Side-chain replacements in a minibinder against a bacterial DUF952 domain-containing protein

Target, the DUF952 domain-containing protein: MIYHITTETEWLKAEEKGAYTTPTLESEGFIHCSTREQVPQVANAFYLDIPELVLLCIDEAILTSEIKWEPPAHPNGDTTSRPTDEALFPHVYGPINVDAVVTMVPLHYDAEGHYKLSDETP

Starting minibinder, 66 residues: SRARRAAERLLDMVIRDLLGGREISPEARRRHRDRLMELMAREDPEGAYYHLYAEMAREYPEYSSQ

Backbone model:
């Protein structure tokens, strides 16, 4: 299972079209995804003050686009790190077919103002 | 506004990660924030972060990794 953070609005558009896409397909060549354990750090790093977030829970066996497990781009300017020493993130090189999204769960703040996984997250 | 606040948070991350938290002029800060708001209107926040990081790395080449 891999995971992607988006908004309810963007998911509704994807359901209508049959595929989820985002501009990073054009600008970076892939869609940023995460493992279950990586979701809170990504949500809290990039998605604060964004309303109505949902977590797409994606079955890798149903996904039609290629997944590459790659290190993150290094936002602290460190470009010399090797993949063997870093956590890898699943990057999806193409659209996410909507039938690969087996469920979607709301992403909520806890009492301290941090995103955390709900108990419904598979 | 919520959108401006989100852009300011992401800009603070870029400044921390690219420039080590060094201050930039108020004028430069406003310009980069406005640019980030433009990017966030077209890209998800994670994508917008990486996009601005690359643009600012060109503006401050002394801080770019080799």
């Amino acid at each position: 299972m891999i995971y992607h953070i988006t908004t309810e609005t963007e998911w509704l558009k994807a359901e209508e079209k049959g595929a989820y896409t985002t501009p990073t397909l054009e600008s970076e060549g892939f869609i940023h995804c995460s493992t279950r354990e990586q979701v809170p750090q990504v949500a809290n790093a990039f998605y604060l003050d964004i309303p109505e977030l949902v977590l797409l829970c994606i079955d890798e066996a149903i996904l039609t686009s290629e997944i590459k497990w790659e290190p993150p781009a290094h936002p602290n300017g460190d470009t010399t790190s090797r993949p063997t020493d870093e956590a890898l993130f699943p990057h999806v090189y193409g659209p996410i077919n909507v039938d690969a999204v087996v469920t979607m769960v709301p992403l909520h703040y806890d009492a301290e103002g941090h995103y955390k996984l709900s108990d419904e997250t598979p | 506004s919520r959108a401006r606040r989100a852009a300011e948070r992401l800009l603070d991350m870029v400044i921390r990660d690219l420039l080590g938290g060094r201050e930039i002029s108020p004028e430069a800060r406003r310009r980069h924030r406005d640019r980030l708001m433009e990017l966030m209107a077209r890209e998800d926040p994670e994508g917008a972060y990486y996009h601005l990081y690359a643009e600012m790395a060109r503006e401050y080449p002394e801080y770019s990794s080799q």

The site on the target included a largely aromatic patch (H32, F46, Y47), a loop carrying the acidic D49 between L48 and I50, the stretch from T22 to T24, and a loop running from P72 to T79. In the starting binder, helix 1 set R5 and R9 against target D49, and L10 and M13 against target F46. Helix 3 covered the aromatic patch and reached target P75, while the loop preceding it met target T22 and P23.

Every structure and binding effect described here was computed with a structure prediction model, not measured. Each mutant was made from, and compared with, the best design up to that point, called the template. Replaced positions are always the binder's.

1. The first mutant combined D to N at position 17, E to I at position 46 and Y to H at position 50. It ranked better and became the template. On helix 1, D17 had only grazed target P75, whereas N17 lay against it and hydrogen-bonded to its backbone. On helix 3, I46 kept the contacts with target H32 and F46 and added Y47, while H50 traded target H32 and A73 for H74. A hydrocarbon plausibly suited the aromatic patch better than a carboxylate, though no replacement was tested alone.

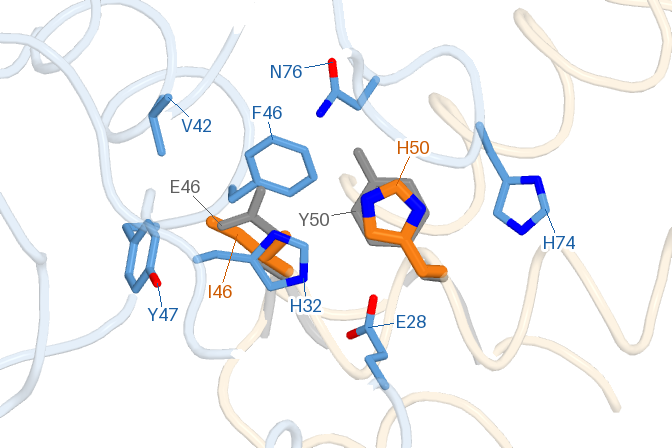
Y to H at position 50 and E to I at position 46, with old side chains gray, new ones orange and target residues, including H32, F46, Y47 and H74, blue. Here and below, any dashes link polar atoms that lie close in one sampled model; the text follows the consensus of the predictions, so the two can differ.

2. Replacing N with T at position 17, D with M at position 44 and Y with A at position 49 was computed to be strongly unfavorable. The mutant could not be placed reliably on the target. In the template, N17 and Y49 had hydrogen-bonded to the backbone of target P75, and D44 to target T22, so polar anchors may have been lost in separate parts of the site.

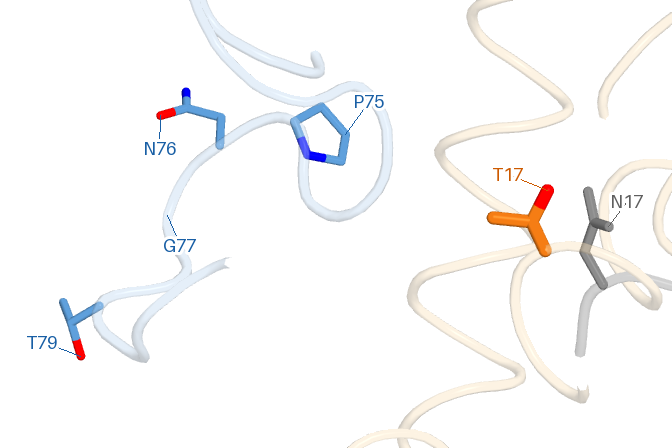
N to T at position 17, with target P75, N76, G77 and T79.

3. With M to L at position 13, R to E at position 16 and N to W at position 17, predicted affinity fell. Binder M13 had reached target A45, F46 and N76, but the shorter leucine retained only F46. Binder E16 found no lasting partner, and the bulky W17 merely brushed target N76. The hydrogen bonds from positions 17 and 49 to target P75 disappeared, suggesting a looser hold on that loop.

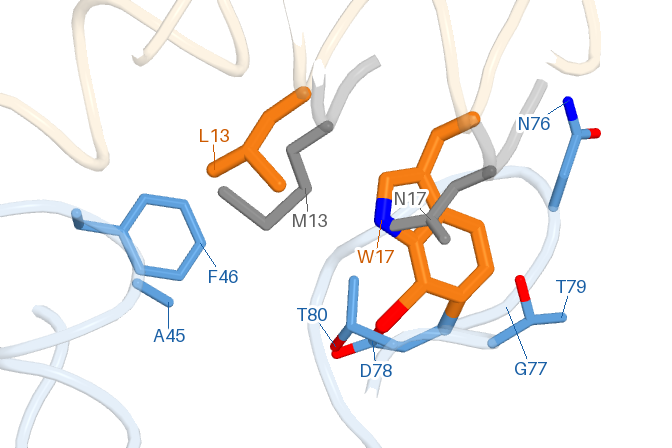
N to W at position 17 and M to L at position 13, with target A45, F46 and N76.

4. A to K at position 6, R to V at position 9 and E to A at position 43 were together predicted to be very damaging. No dependable binding mode emerged. Valine could not reproduce the salt bridge from binder R9 to target D49, lysine may have crowded the loop that A6 had skimmed, and alanine offered target P23 less surface.

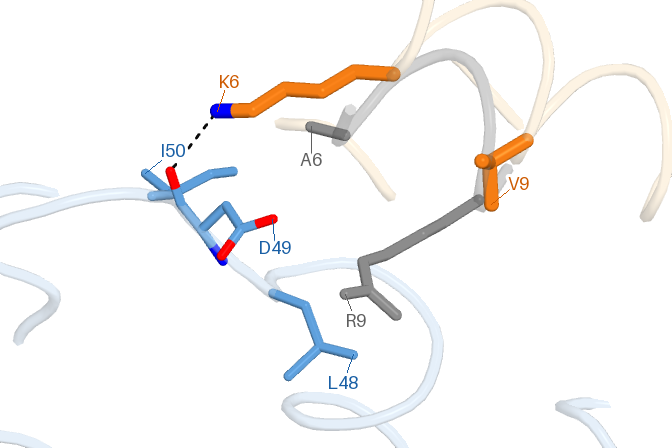
A to K at position 6 and R to V at position 9, with target L48, D49 and I50.

5. A mutant carrying R to N at position 5, L to R at position 10 and N to I at position 17 ranked far worse. Its placement was uncertain, leaving the old contacts as the only clues. It gave up a positive charge paired with target D49, introduced one where leucine had met target F46, and removed the amide bonded to target P75.

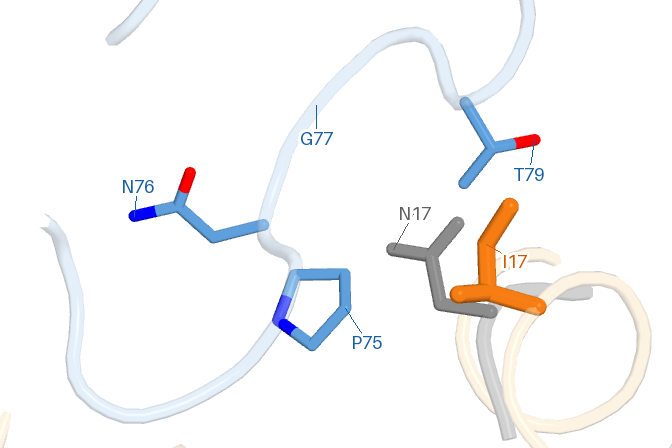
N to I at position 17, overlaid on the template's pose, with target P75, N76 and T79.

6. E to M at position 43, D to T at position 44 and A to S at position 54 were expected to enhance affinity greatly, and this mutant became the template. In the binder's loop, M43 extended the contact with target P23 to T24, although T44 lost the hydrogen bond to target T22. On helix 3, the S54 hydroxyl turned a faint contact with target H74 into a hydrogen bond. Binder H50 gained target H32 and a bond to the H74 backbone, while binder N17 exchanged its bond to target P75 for bonds to G77 and T79. Broader nonpolar contact and the rearranged polar network may both have contributed.

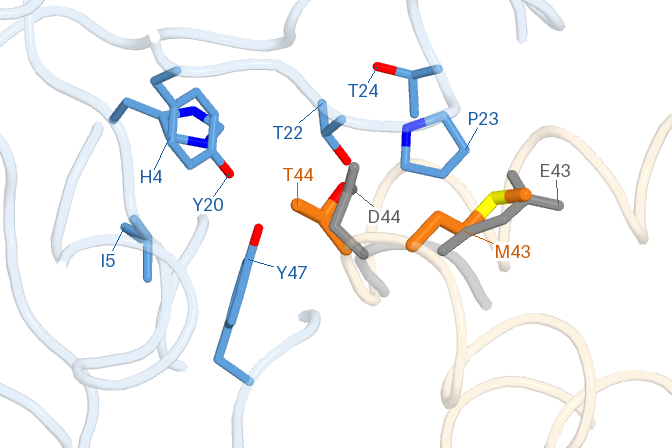
D to T at position 44 and E to M at position 43, with target T22, P23, T24 and Y47.

7. The combination of M to L at position 13, M to L at position 40 and L to A at position 52 was computed to be unfavorable. Binder L13 still touched target F46 and G77, position 40 lost only a marginal contact with target I50, and position 52 had no stable partner before or after. The contacts did not explain the decline.

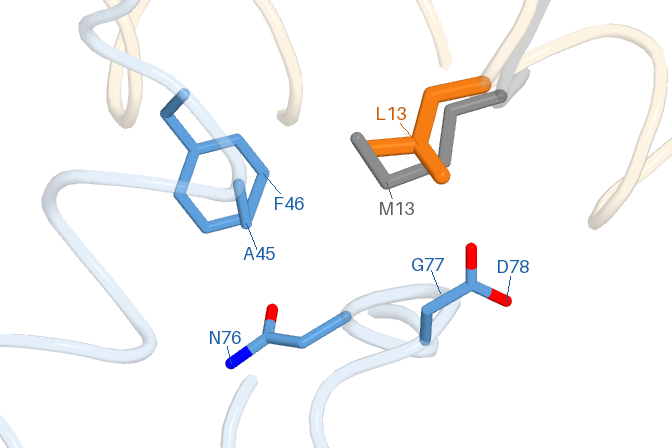
M to L at position 13, with target F46 and G77.

8. When M to L at position 13 was joined by R to E at position 58 and S to A at position 64, the mutant ranked worse. Position 13 kept its partners, and positions 58 and 64 stayed off the interface, but binder H50 lost its bond to the backbone of target H74. The recurrence of L13 in poorer mutants suggested, without proving, that flexible methionine fitted better than branched leucine.

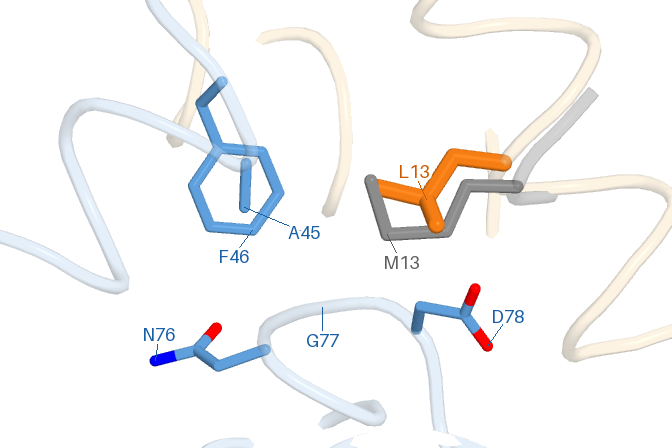
M to L at position 13, with target A45, F46, N76 and G77.

9. After M to E at position 43, I to F at position 46 and Y to F at position 49, predicted affinity fell sharply. The complex could not be modelled with confidence. Glutamate returned a charge beside target P23, a ring at position 46 may have overfilled the aromatic patch, and position 49 lost the hydroxyl that presumably bonded to target P75.

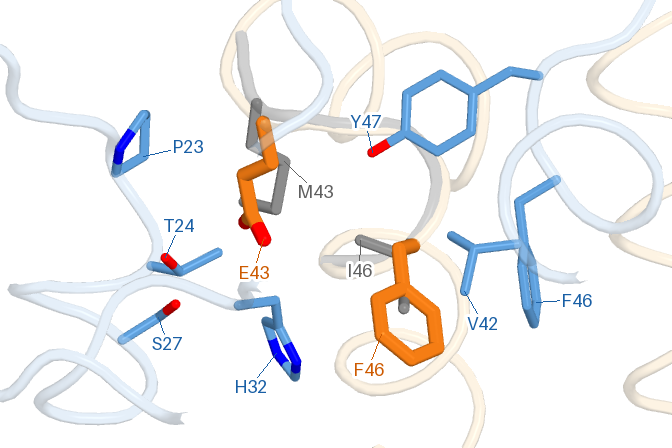
I to F at position 46 and M to E at position 43, with target P23, T24, H32, F46 and Y47.

10. N to R at position 17, E to R at position 38 and S to A at position 54 were expected to reduce affinity greatly. No trustworthy arrangement was found. Binder E38 had made no steady contact, but N17 had hydrogen-bonded to target G77 and T79, and S54 to target H74, making these small polar residues the likelier losses.

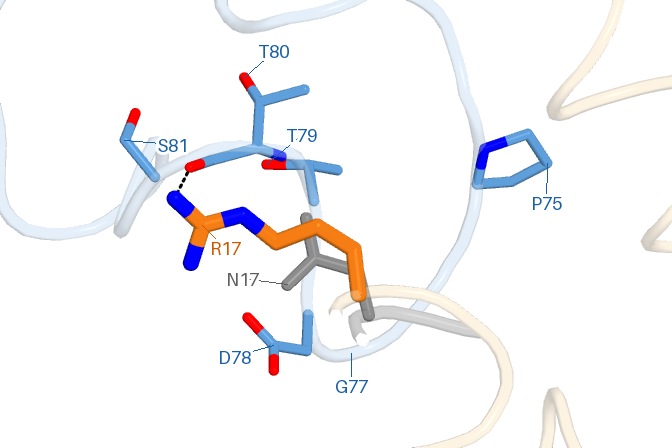
N to R at position 17, with target P75, G77, D78 and T79.

11. The mutant with R to K at position 2, R to Y at position 5 and Y to T at position 53 ranked much worse. Its position on the target was unresolved. Lysine preserved the peripheral charge at position 2, but tyrosine could not form a salt bridge with target D49, and threonine was probably too small to cover target H74 and P75 as binder Y53 had.

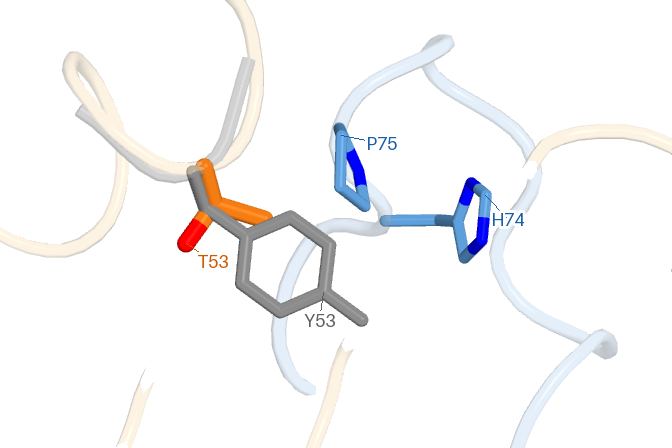
Y to T at position 53, with target H74 and P75.

12. M to E at position 43, I to E at position 46 and S to A at position 54, all returns to starting residues, were computed to be highly unfavorable. Position 43 lost target T24, position 54 lost its bond to target H74, and binder N17 shifted from target T79 back to P75. Binder E46 still lay on the aromatic patch, and both its backbone and binder T44 gained hydrogen bonds to target Y47. These apparently did not offset the losses or the likely cost of partly burying a charge.

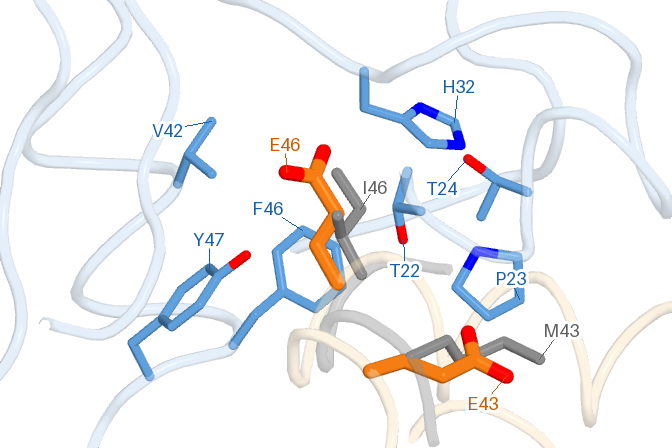
I to E at position 46 and M to E at position 43, with target P23, T24, F46 and Y47.

13. Combining A to Y at position 6, M to L at position 13 and Y to R at position 53 was predicted to be severely damaging. The new contacts could not be assigned reliably. Tyrosine may not have fitted where alanine had skirted target L48, D49 and I50, and arginine removed the ring that had rested on target H74 and P75.

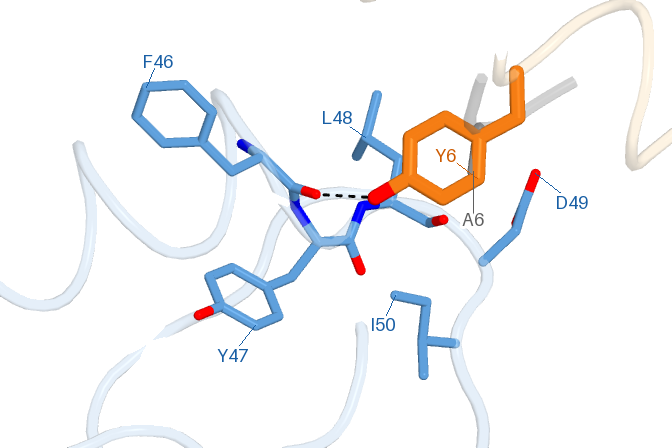
A to Y at position 6, with target L48, D49 and I50.

14. With R to F at position 2, R to N at position 16 and H to A at position 51, predicted affinity fell. Only glancing contacts vanished, those of binder R2 with target P51 and binder H51 with target S27, which explained little. Removing arginines may have weakened longer-range attraction to this acidic target.

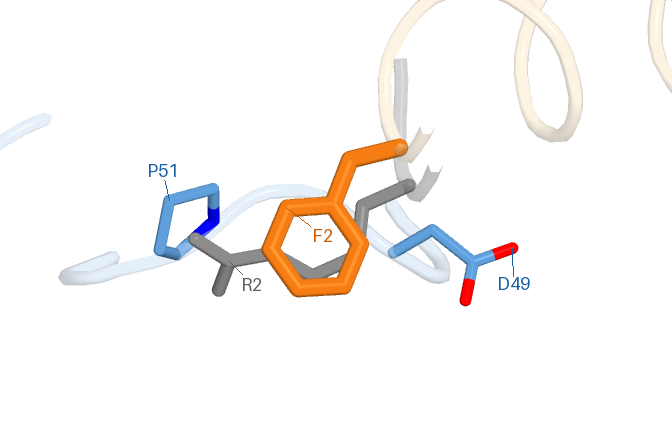
R to F at position 2, with target D49 and P51.

15. L to I at position 10, N to L at position 17 and M to R at position 40 gave a mutant that ranked far worse. Binder I10 stayed on target F46, and R40 on helix 2 gained a bond to that residue's backbone and a salt bridge with target D49. However, binder R5 lost its own bridge to D49, binder R9 left target L48, and L17 could not maintain the bonds to target G77 and T79. The new salt bridge seemed to displace an existing one.

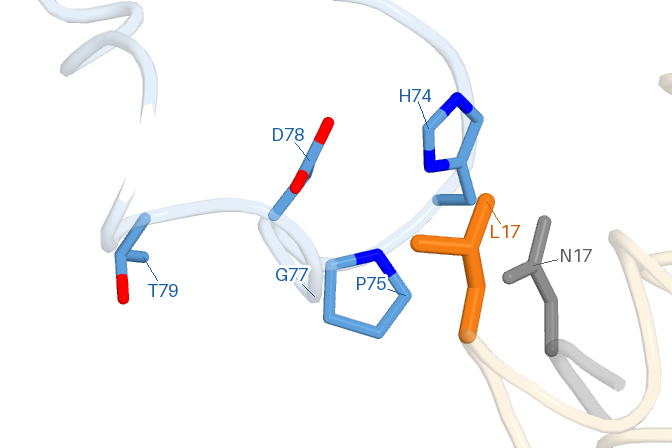
N to L at position 17, with target H74, P75, G77 and T79.

16. R to A at position 5, R to E at position 16 and I to R at position 46 were computed to be very unfavorable. No credible complex was obtained. Alanine removed a charged partner of target D49, glutamate added negative charge facing an acidic protein, and arginine probably fitted poorly among the target rings that I46 had touched.

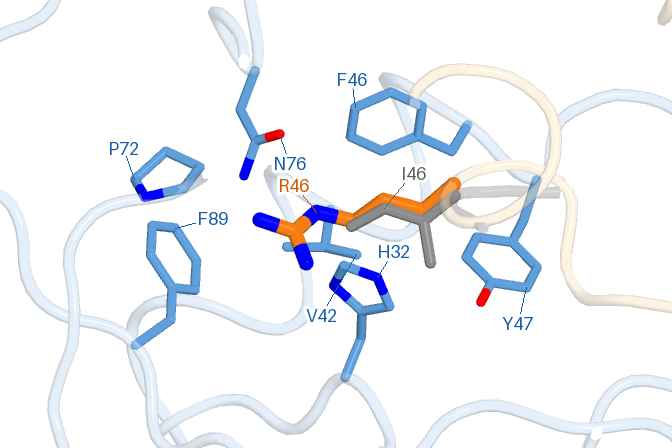
I to R at position 46, overlaid on the template's pose, with target H32, F46 and Y47.

17. Together, N to R at position 17, I to L at position 46 and H to F at position 51 were expected to reduce affinity substantially. The binding geometry remained in doubt. Arginine was probably too long to reproduce the bonds from binder N17 to target G77 and T79. Leucine kept position 46 nonpolar, and H51 had scarcely met target S27, but their separate effects were unknown.

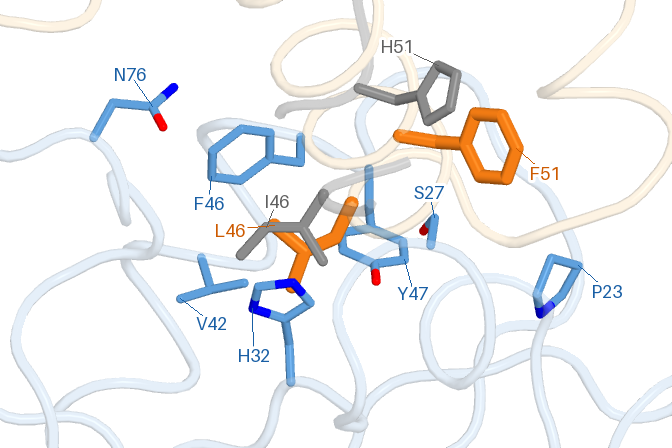
I to L at position 46 and H to F at position 51, with target S27, H32, F46 and Y47.

18. With V to I at position 14, R to E at position 58 and S to A at position 64, predicted affinity rose, and the mutant became the template. None of these positions held a steady target contact before or after, so the contacts gave no explanation. Mutant 8 had shared the replacements at 58 and 64, which pointed to retaining M13, gaining I14, or both as the difference. The larger isoleucine might have adjusted the packing of helix 1.

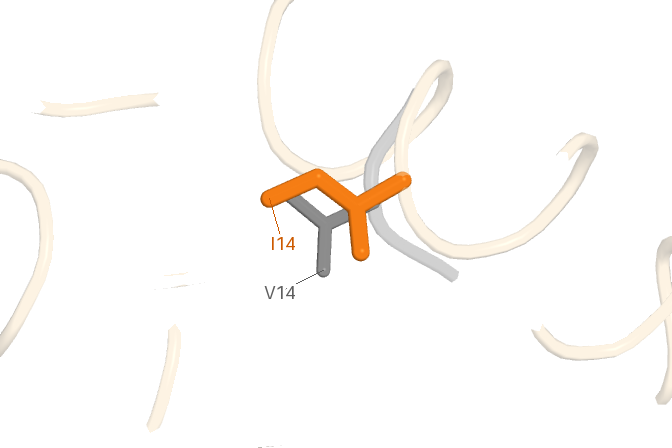
V to I at position 14, with no target residue near enough to draw.

19. L to H at position 10, R to M at position 16 and P to N at position 45 were predicted to be highly damaging. The mutant had no well-defined placement. Binder L10 had rested on target F46, and P45 on target F46, Y47 and I50, so polar replacements probably disturbed this hydrophobic cluster. Binder R16 had only grazed target D78.

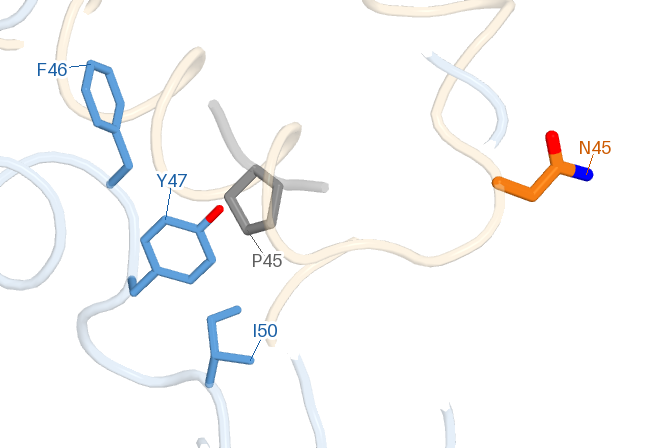
P to N at position 45, overlaid on the template's pose, with target F46, Y47 and I50.

The best design overall was mutant 18: SRARRAAERLLDMIIRNLLGGREISPEARRRHRDRLMELMARMTPIGAYHHLYSEMAEEYPEYASQ

It carried N17, I46 and H50 from mutant 1, M43, T44 and S54 from mutant 6, and its own I14, E58 and A64. It ranked far better than the starting design, and its interface was predicted with confidence.

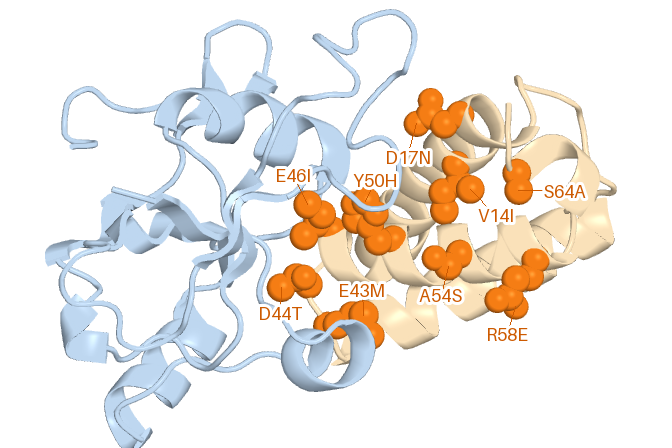
The final complex, with the target pale blue, the binder pale orange and side chains that differ from the start as orange spheres.

Because replacements always came in groups, preferences at single positions remained inferences. The predictions favored a nonpolar center, with binder L10, M13, P45, I46 and Y49 gathered around target F46, and M43 covering target P23 and T24. Beside target D49 they favored positive charge, supplied by binder R5 and R9. Along the target loop from H74 to T79 they favored hydrogen-bonding side chains: an amide at binder position 17, tyrosine at 49, histidine at 50 and a small hydroxyl at 54, supported by an aromatic ring at 53.

The predictions disfavored mutants with charged or polar residues at binder positions 10, 45 or 46, bulky residues at 6, or leucine at 13. They also went against those that lost the arginines facing target D49, the tyrosines at 49 and 53, or the asparagine at 17.